User: The target is a VOC domain-containing protein from Actinomycetes.

Target sequence: MKPAPRVNHIGIVVADMDSAVAFFENVLGIEVPQVIDLGPAVGRVAMAPCGPVEIELIDYADPARRAKHLGNEQARIEHVAFDVEDAESSYEQLESAGVGFAGPLKTRPDCTTFFTDPATSHGLMFQFREPH

Starting minibinder: SKEKAEKLKAEKFYKEYIKPLAKIDEENITPEEEDFYYGVSIFLYRKFSKKNKKFFEELQEAFKKGKKGRKKLLSKKSEEELKEILSKAVKSN

In silico complex, binder last:
Amino acid sequence: MKPAPRVNHIGIVVADMDSAVAFFENVLGIEVPQVIDLGPAVGRVAMAPCGPVEIELIDYADPARRAKHLGNEQARIEHVAFDVEDAESSYEQLESAGVGFAGPLKTRPDCTTFFTDPATSHGLMFQFREPH
Amino acid sequence: SKEKAEKLKAEKFYKEYIKPLAKIDEENITPEEEDFYYGVSIFLYRKFSKKNKKFFEELQEAFKKGKKGRKKLLSKKSEEELKEILSKAVKSN
Repeated sequence: MKPAPRVNHIGIVVADMDSAVAFFENVLGIEVPQVIDLGPAVGRVAMAPCGPVEIELIDYADPARRAKHLGNEQARIEHVAFDVEDAESSYEQLESAGVGFAGPLKTRPDCTTFFTDPATSHGLMFQFREPH
Repeated sequence: SKEKAEKLKAEKFYKEYIKPLAKIDEENITPEEEDFYYGVSIFLYRKFSKKNKKFFEELQEAFKKGKKGRKKLLSKKSEEELKEILSKAVKSN
């Protein structure tokens, strides 16, 4: 893909936010400045700056959604998110290369974004973001 | 004018993002609504967590209570108060 994308963040689903934050801060030395409660629709989320890359920790409130992402595991890297100059162009380039998608191109307040279908992107979920 | 353009952006943001966010029902949420909820909610927290601590705390309490809390926050503040608060959230876009 041209130009090559840059990593923006890594999304990690965790079974327990408090223990995950403690591990990042006390063992890895990565400060987690705030934990955000998004209520029962999602759960708790934390964004931790780690150099040029951000770590996104997600603790789903709904046990069924947590089990879908983690099963019985303590944590799982869910996705790698890239910044690109033009999300529509990246979408078309990936589609031409045989990559499928988990939903359409979507507009958020701060970016245009999409996710790949892992079955078609080497077993990995990638997010691509065009910042506004 | 620049002030008029910012007010129009805040009104668009309110109609596109804030009104629908308040109506989402966590018990019947679709994947599309969940993604929308997540994206808008994170944007609001990022914009207000350091810049308007009082509003950030109000958002946090409202979100913890679900749909009822979000609707209560919107009914408690006038539409014009919310649009002024939100104008800072749309300036960098």

Reply: All structures and binding outcomes here are computed predictions, with no affinity measurements behind them.

User: What does Y37D+F43Y+F63Y do to the starting design?

Reply: It is predicted to bind far worse, so the start remains the working design. Binder Tyr37 hydrogen-bonds to the backbone of target Leu38 and rests against Leu38, Ala41 and Val42, while a short, charged Asp holds none of them. Both new tyrosines keep their predecessors' contacts, making Y37D the likeliest cause.

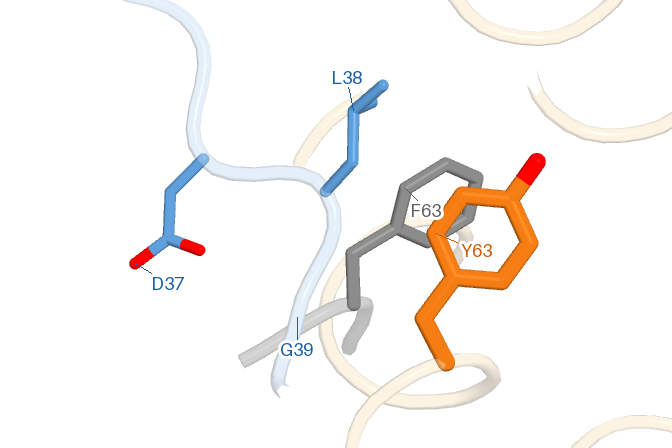
F63Y beside target Asp37, Leu38 and Gly39, with the old side chain gray, the new one orange and target residues blue. Dashes in these pictures mark polar contacts in a single prediction; some don't hold up in repeat predictions, and the text doesn't count them.

User: And E26D+P31E+F63M+S75E?

Reply: This mutant is expected to enhance affinity and becomes the working design. Binder Asp26 keeps the loop against target Pro40 and Ala41. In helix 3, flexible Met63 only grazes the target from Asp37 to Pro40, where Phe leaned on Leu38. Binder Glu31 and Glu75 have no lasting partners, so the contacts leave the gain unexplained.

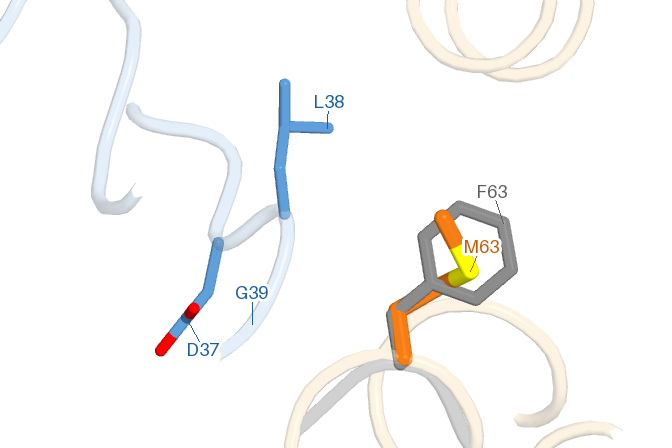
F63M with target Asp37, Leu38 and Gly39.

User: How does Y17Q+V40T+F43I compare?

Reply: The predicted effect is negative, and the edits are dropped. All three sit around target Pro109. Binder Gln17 loses Tyr's contact with target Arg108, polar Thr40 hardly reaches the proline, and Ile43 keeps Phe's partners without its ring. Proline stacks well against aromatics, so thinning this nonpolar cover may be costly.

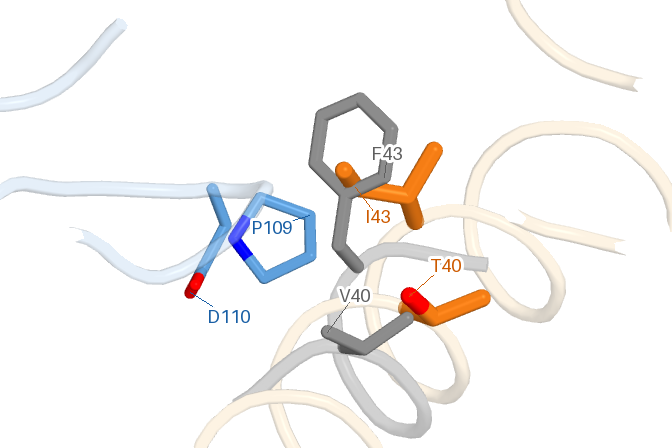
F43I+V40T near target Pro109 and Asp110.

User: What about K9Q+Y38R+M63F?

Reply: Predicted affinity is essentially unchanged, so the working design stays. In helix 2, Arg38 trades Tyr's hydrogen bond to target Glu56 for a salt bridge, but gives up packing against target Leu38 and Val45. Binder Phe63 settles back on that leucine, and Gln9 has no steady partner. Gains and losses may cancel.

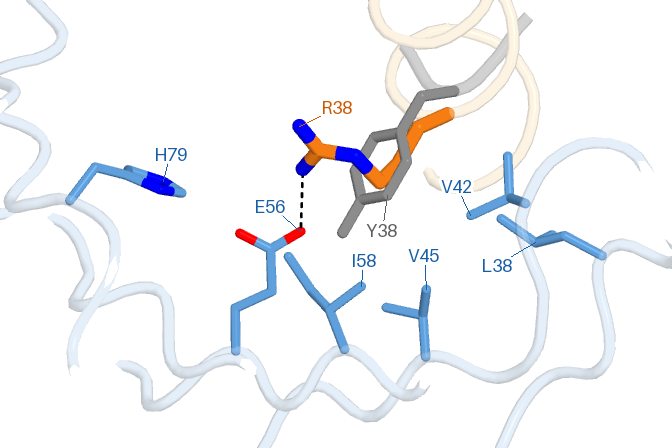
Y38R among target Leu38, Val42, Val45 and Glu56.

User: What happens with F13Y+E34Q+D35E?

Reply: It is expected to reduce affinity and is set aside. Neutral Gln34 replaces the binder's salt bridge to target Arg65 with hydrogen bonding. Binder Glu35 still pairs with target Lys106, but exchanges Asp's salt bridge to Arg108 for a backbone hydrogen bond. Binder Tyr13 stays on target Pro109, so weaker charge pairing is a plausible cause.

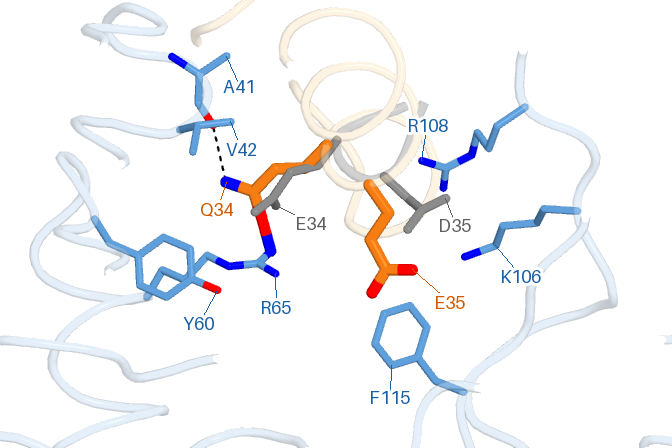
E34Q+D35E with target Ala41, Arg65, Lys106 and Arg108.

User: And Y17H+D35R+R46L?

Reply: This one is predicted to bind worse and is not kept. Binder Arg35 reaches target Phe115 but cannot pair with positive Lys106 and Arg108 as Asp does. Binder Leu46 forfeits the salt bridge to target Glu54, and His17 keeps target Pro109 while losing Arg108. Any of these could contribute.

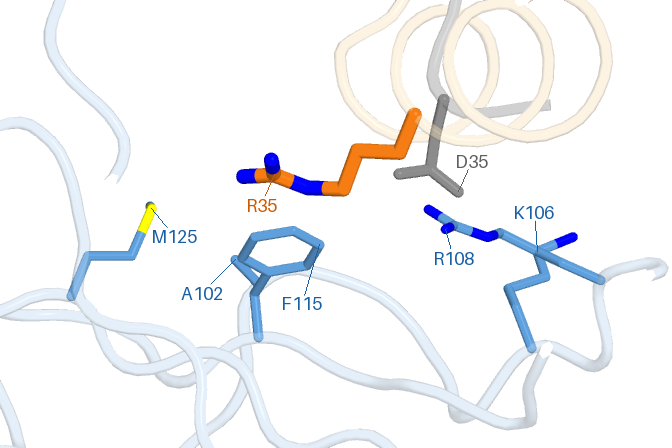
D35R near target Lys106, Arg108 and Phe115.

User: What does Y17F+I29V+K64Q do?

Reply: The predicted effect is negative, leaving the working design in place. Binder Phe17 and Gln64 keep their predecessors' partners, and Val29 sits more firmly on target Ala41. Binder Gln60 loses its hydrogen bond to the backbone of target Asp37, but that also happens in the neutral K9Q+Y38R+M63F mutant. The contacts offer no clear explanation.

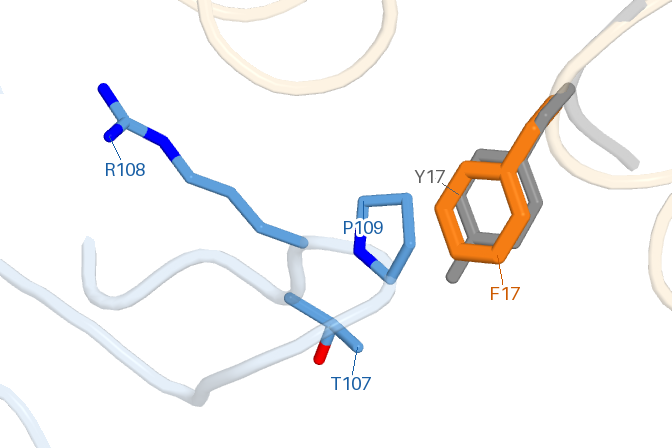
Y17F beside target Thr107, Arg108 and Pro109.

User: How about D35P+V40I+G66A?

Reply: It is expected to reduce affinity sharply and is discarded. No reliable complex emerges, so the new contacts are unknown. Proline removes the charge that binder Asp35 offers target Lys106 and Arg108, and may distort helix 2. The binder also gains bulk at Val40, beside target Pro109, and at loop residue Gly66.

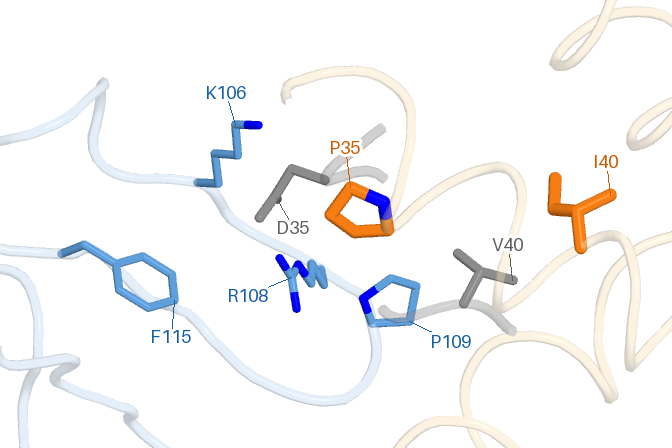
D35P+V40I with target Lys106, Arg108 and Pro109.

User: And D26R+I29V+Y45K?

Reply: Predicted binding is far worse, again without a dependable placement, and the edits are dropped. Binder Tyr45 normally covers target Ile36 and Leu38 and hydrogen-bonds to the Asp37 backbone. Lys probably suits that nonpolar strand edge poorly, though the two binder loop edits near target Ala41 may share the blame.

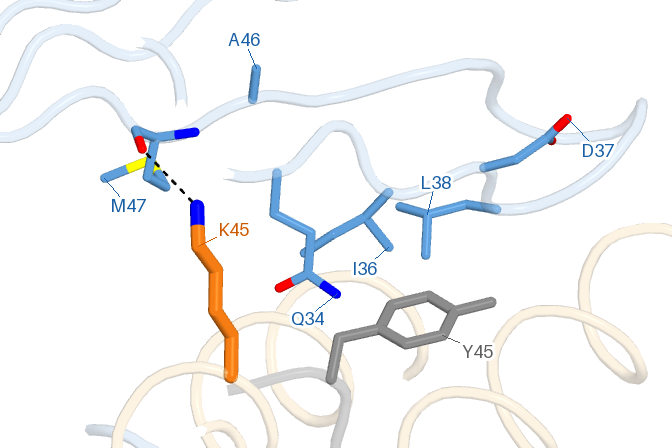
Y45K near target Ile36, Asp37 and Leu38.

User: What comes of D26A+E34L+Y37Q+F43V?

Reply: The predicted effect is strongly negative, so nothing carries forward. Binder Gln37 preserves the hydrogen bond to the backbone of target Leu38 but loses Tyr's packing, suggesting the ring matters. Binder Leu34 swaps the salt bridge with target Arg65 for contact with Ala41 and Val42. The binder's Ala26 lets go of the target, while its Val43 stays on target Pro109 and Asp110.

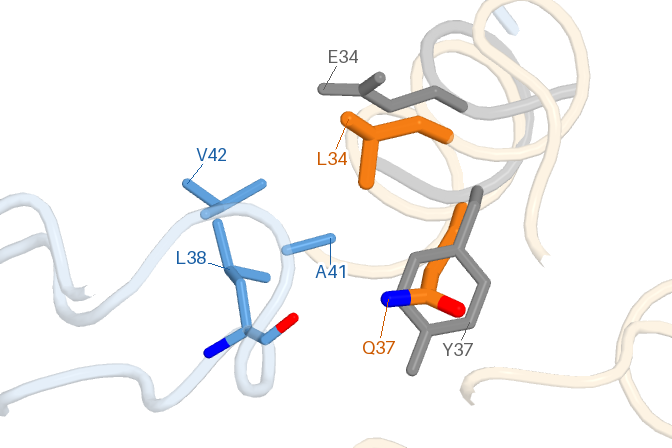
Y37Q+E34L near target Leu38, Ala41 and Val42, with the old binder overlaid on the new pose.

User: What about Y38R+G39A+K77Y?

Reply: It is predicted to bind better and becomes the working design. Binder Arg38 now lies along target Leu38, Val45 and Tyr60, despite the like charge of Arg65 nearby. Binder Ala39 adds a methyl against target Arg108, which Gly only brushes, and alanine generally steadies helices. Binder Tyr77 makes no stable contact. Elsewhere, binder Tyr17 gains a hydrogen bond to the target's Arg108 backbone, and binder Glu31 pairs with target Arg65. Since Y38R also appears in a neutral mutant, it cannot simply take the credit.

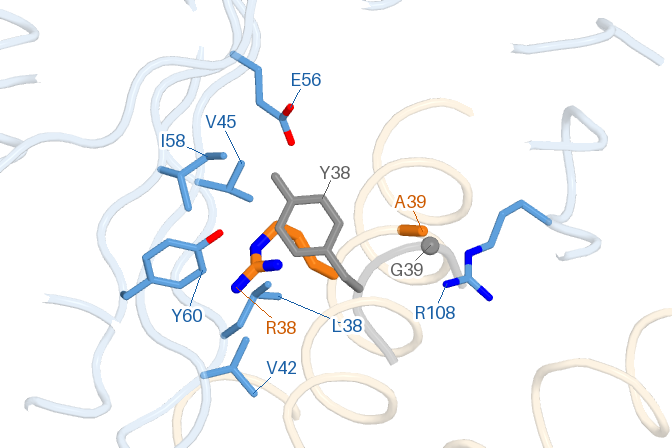
Y38R+G39A with target Leu38, Val45, Tyr60 and Arg108.

User: And A10V+L21M+K88E?

Reply: These edits are expected to enhance affinity and join the working design. They lie in binder helices 1 and 5, with no steady target contact before or after. Binder Glu34 gains packing on target Val42, and binder Arg46 on target Met47. A subtle change in how the helices sit is possible, but no direct contact explains the result.

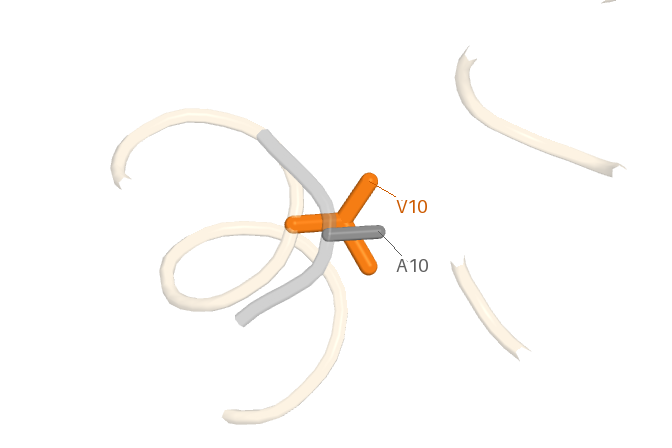
A10V, with no target residue close enough to draw.

User: How does E34R+R38I+F43L+M63N fare?

Reply: It is predicted to bind much worse and is not kept. Binder Arg34 puts a positive charge beside target Arg65, where Glu forms a salt bridge, so repulsion is plausible. The shorter binder Ile38 loses target Val45 and Tyr60, while binder Leu43 loses target Asp110. Binder Asn63 lacks the backbone hydrogen bond that Met now makes to target Gly39.

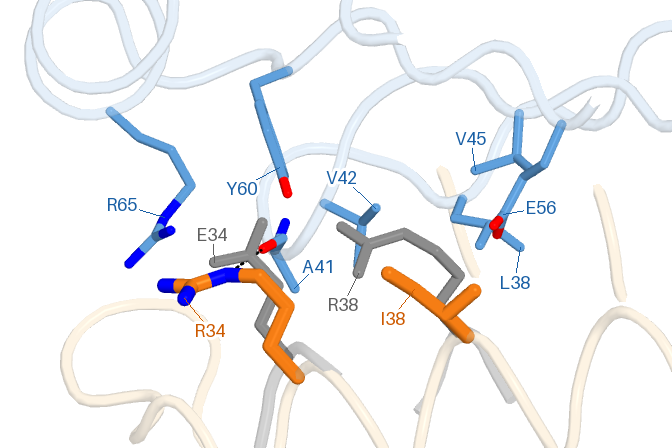
R38I+E34R among target Leu38, Val42, Val45, Tyr60 and Arg65.

User: What does E31P+F36V+R46K do?

Reply: The predicted effect is negative, and the working design stands. Binder Pro31 gives up Glu's packing on target Arg65 and its salt bridge to Lys68. Binder Val36 scarcely reaches target Arg108, which Phe rests against. Binder Lys46 still pairs with target Glu54 but lacks Arg's hydrogen bond to Gln34. These losses may add up.

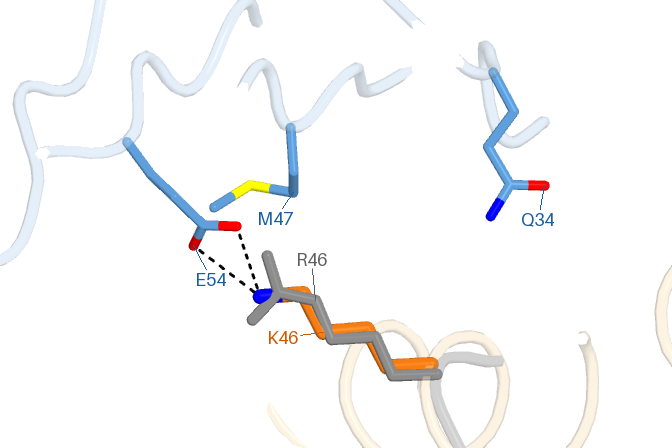
R46K with target Gln34, Met47 and Glu54.

User: And A39E+V40F+I42F?

Reply: A large drop in affinity is expected, so these are discarded. Binder Glu39 does gain a salt bridge to target Arg108. However, binder Phe40 loses Val's contact with target Pro109, and binder Phe42 meets target Met47 and Glu56 in place of Val45. Three larger side chains probably keep helix 2 from seating as before.

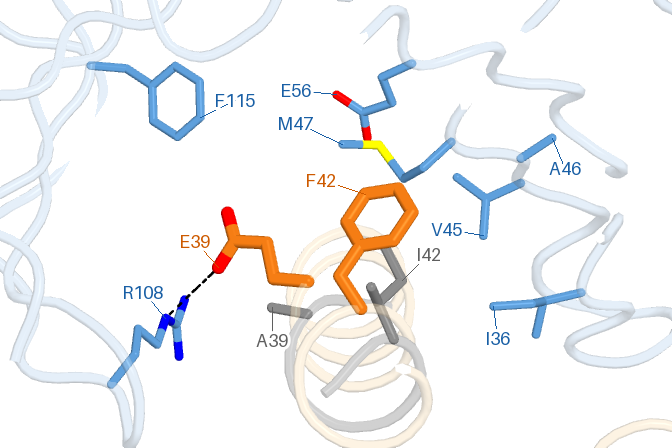
I42F+A39E near target Val45, Met47, Glu56 and Arg108.

User: What about F36V+R38L+R46S?

Reply: Predicted binding is far worse, and the working design is unchanged. Binder Leu38 keeps only target Val45 of Arg's partners, Ser46 loses target Gln34, Met47 and Glu54, and Val36 only skims target Arg108. Each edit shortens a helix 2 side chain, so lost reach is a likely theme.

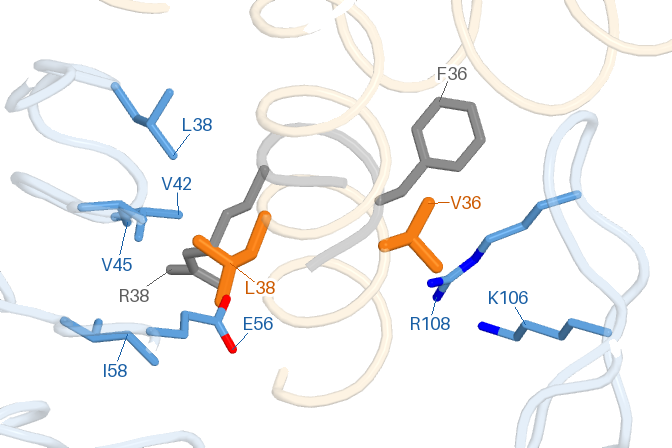
R38L+F36V with target Leu38, Val45, Lys106 and Arg108.

User: How about Y17Q+E31D+E32P+M63Y?

Reply: It is expected to reduce affinity and is dropped. Binder Pro32 removes Glu's salt bridges to target Lys106 and Arg108. Binder Gln17 leaves target Pro109 and hydrogen-bonds to the Thr107 backbone instead of Arg108, while binder Tyr63 loses the backbone bond to target Gly39. Binder Asp31 pairs with target Arg65 and Lys68, apparently without compensating.

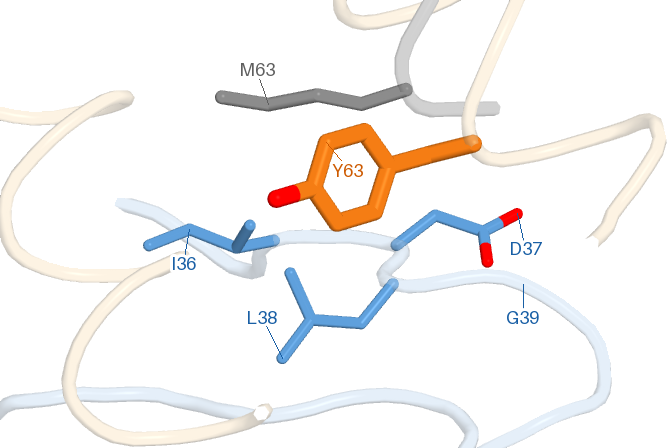
M63Y beside target Asp37, Leu38 and Gly39.

User: And D35Y+R38D+R46M?

Reply: The predicted effect is severely negative, and the mutant is set aside. No trustworthy pose is available to interpret. The edits remove the charges behind binder Asp35's current salt bridge to target Arg65 and binder Arg46's to target Glu54. Binder Asp38 would also bring a short acid to a largely nonpolar patch near target Glu56.

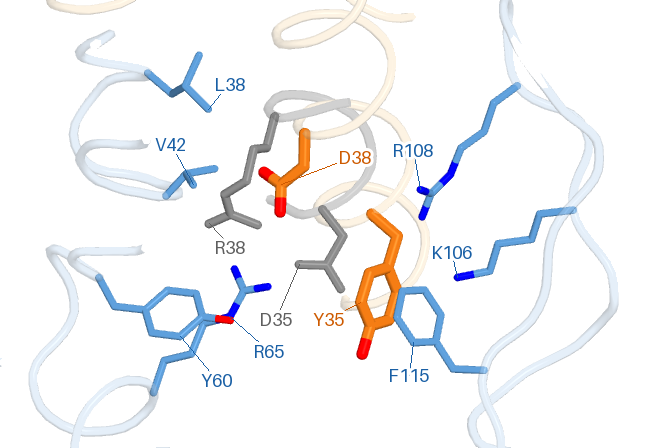
R38D+D35Y near target Leu38, Tyr60 and Arg65.

User: What happens with Y17L+F36H+Y45L?

Reply: It is predicted to bind worse, so the working design stays. Binder Leu17 loses Tyr's hold on target Arg108 and Pro109 altogether. Binder Leu45 keeps target Ile36 but not Gln34, while His36 still meets target Arg108. Leucine seems a poor substitute for tyrosine's broad ring and hydroxyl.

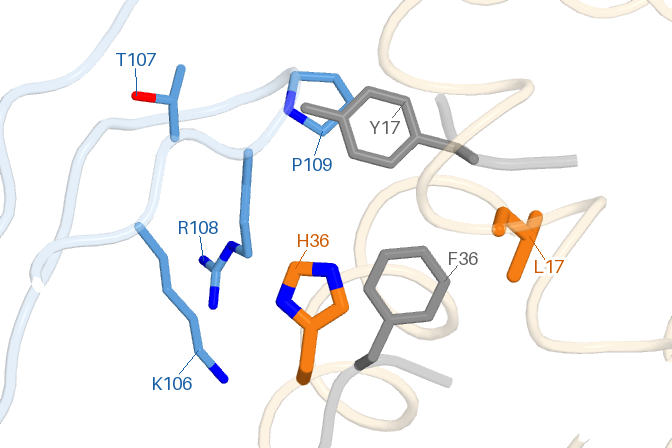
Y17L+F36H with target Thr107, Arg108 and Pro109.

User: Which design is best overall?

Reply: The working design, which is predicted to bind far better than the start. It carries A10V+L21M+E26D+P31E+Y38R+G39A+F63M+S75E+K77Y+K88E, and its interface is modelled with confidence.

Final sequence: SKEKAEKLKVEKFYKEYIKPMAKIDDENITEEEEDFYRAVSIFLYRKFSKKNKKFFEELQEAMKKGKKGRKKLLEKYSEEELKEILSEAVKSN

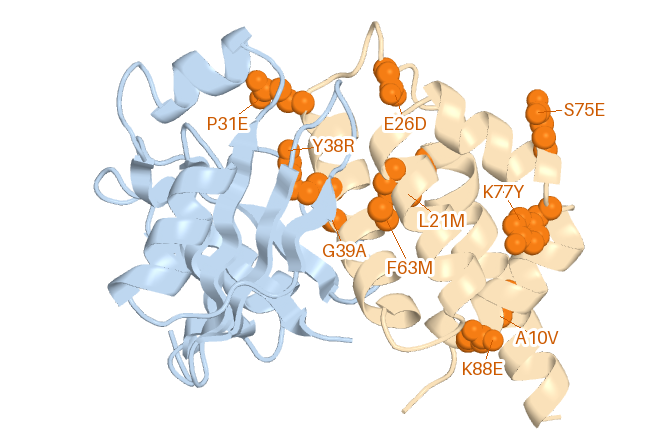
The final complex, with the target pale blue, the binder pale orange and side chains that differ from the start as orange spheres.

User: What does this target want from a binder?

Reply: Every mutant combines edits, so preferences at single positions are inferences. The predictions favor an interface carried by helix 2, with aromatic cover on two patches. Binder Tyr37 and Tyr45 lie over the target's stretch from Gln34 to Val42, backed by Met63. Binder Phe13, Tyr17, Phe36 and Phe43 surround target Arg108 and Pro109, and every mutant replacing Tyr17 or Phe43 is predicted to bind worse.

Between these patches, the predictions favor a long side chain at binder position 38, Arg or Tyr, and modest nonpolar ones at 39, 40 and 42, as in Ala, Val and Ile. Acids at binder positions 31, 32, 34 and 35 complement target Arg65, Lys68, Lys106 and Arg108, while binder Arg46 answers target Glu54.

The predictions argue against removing or reversing those charges, trimming the aromatic rings, shortening position 38, crowding the middle of helix 2 or adding prolines to it.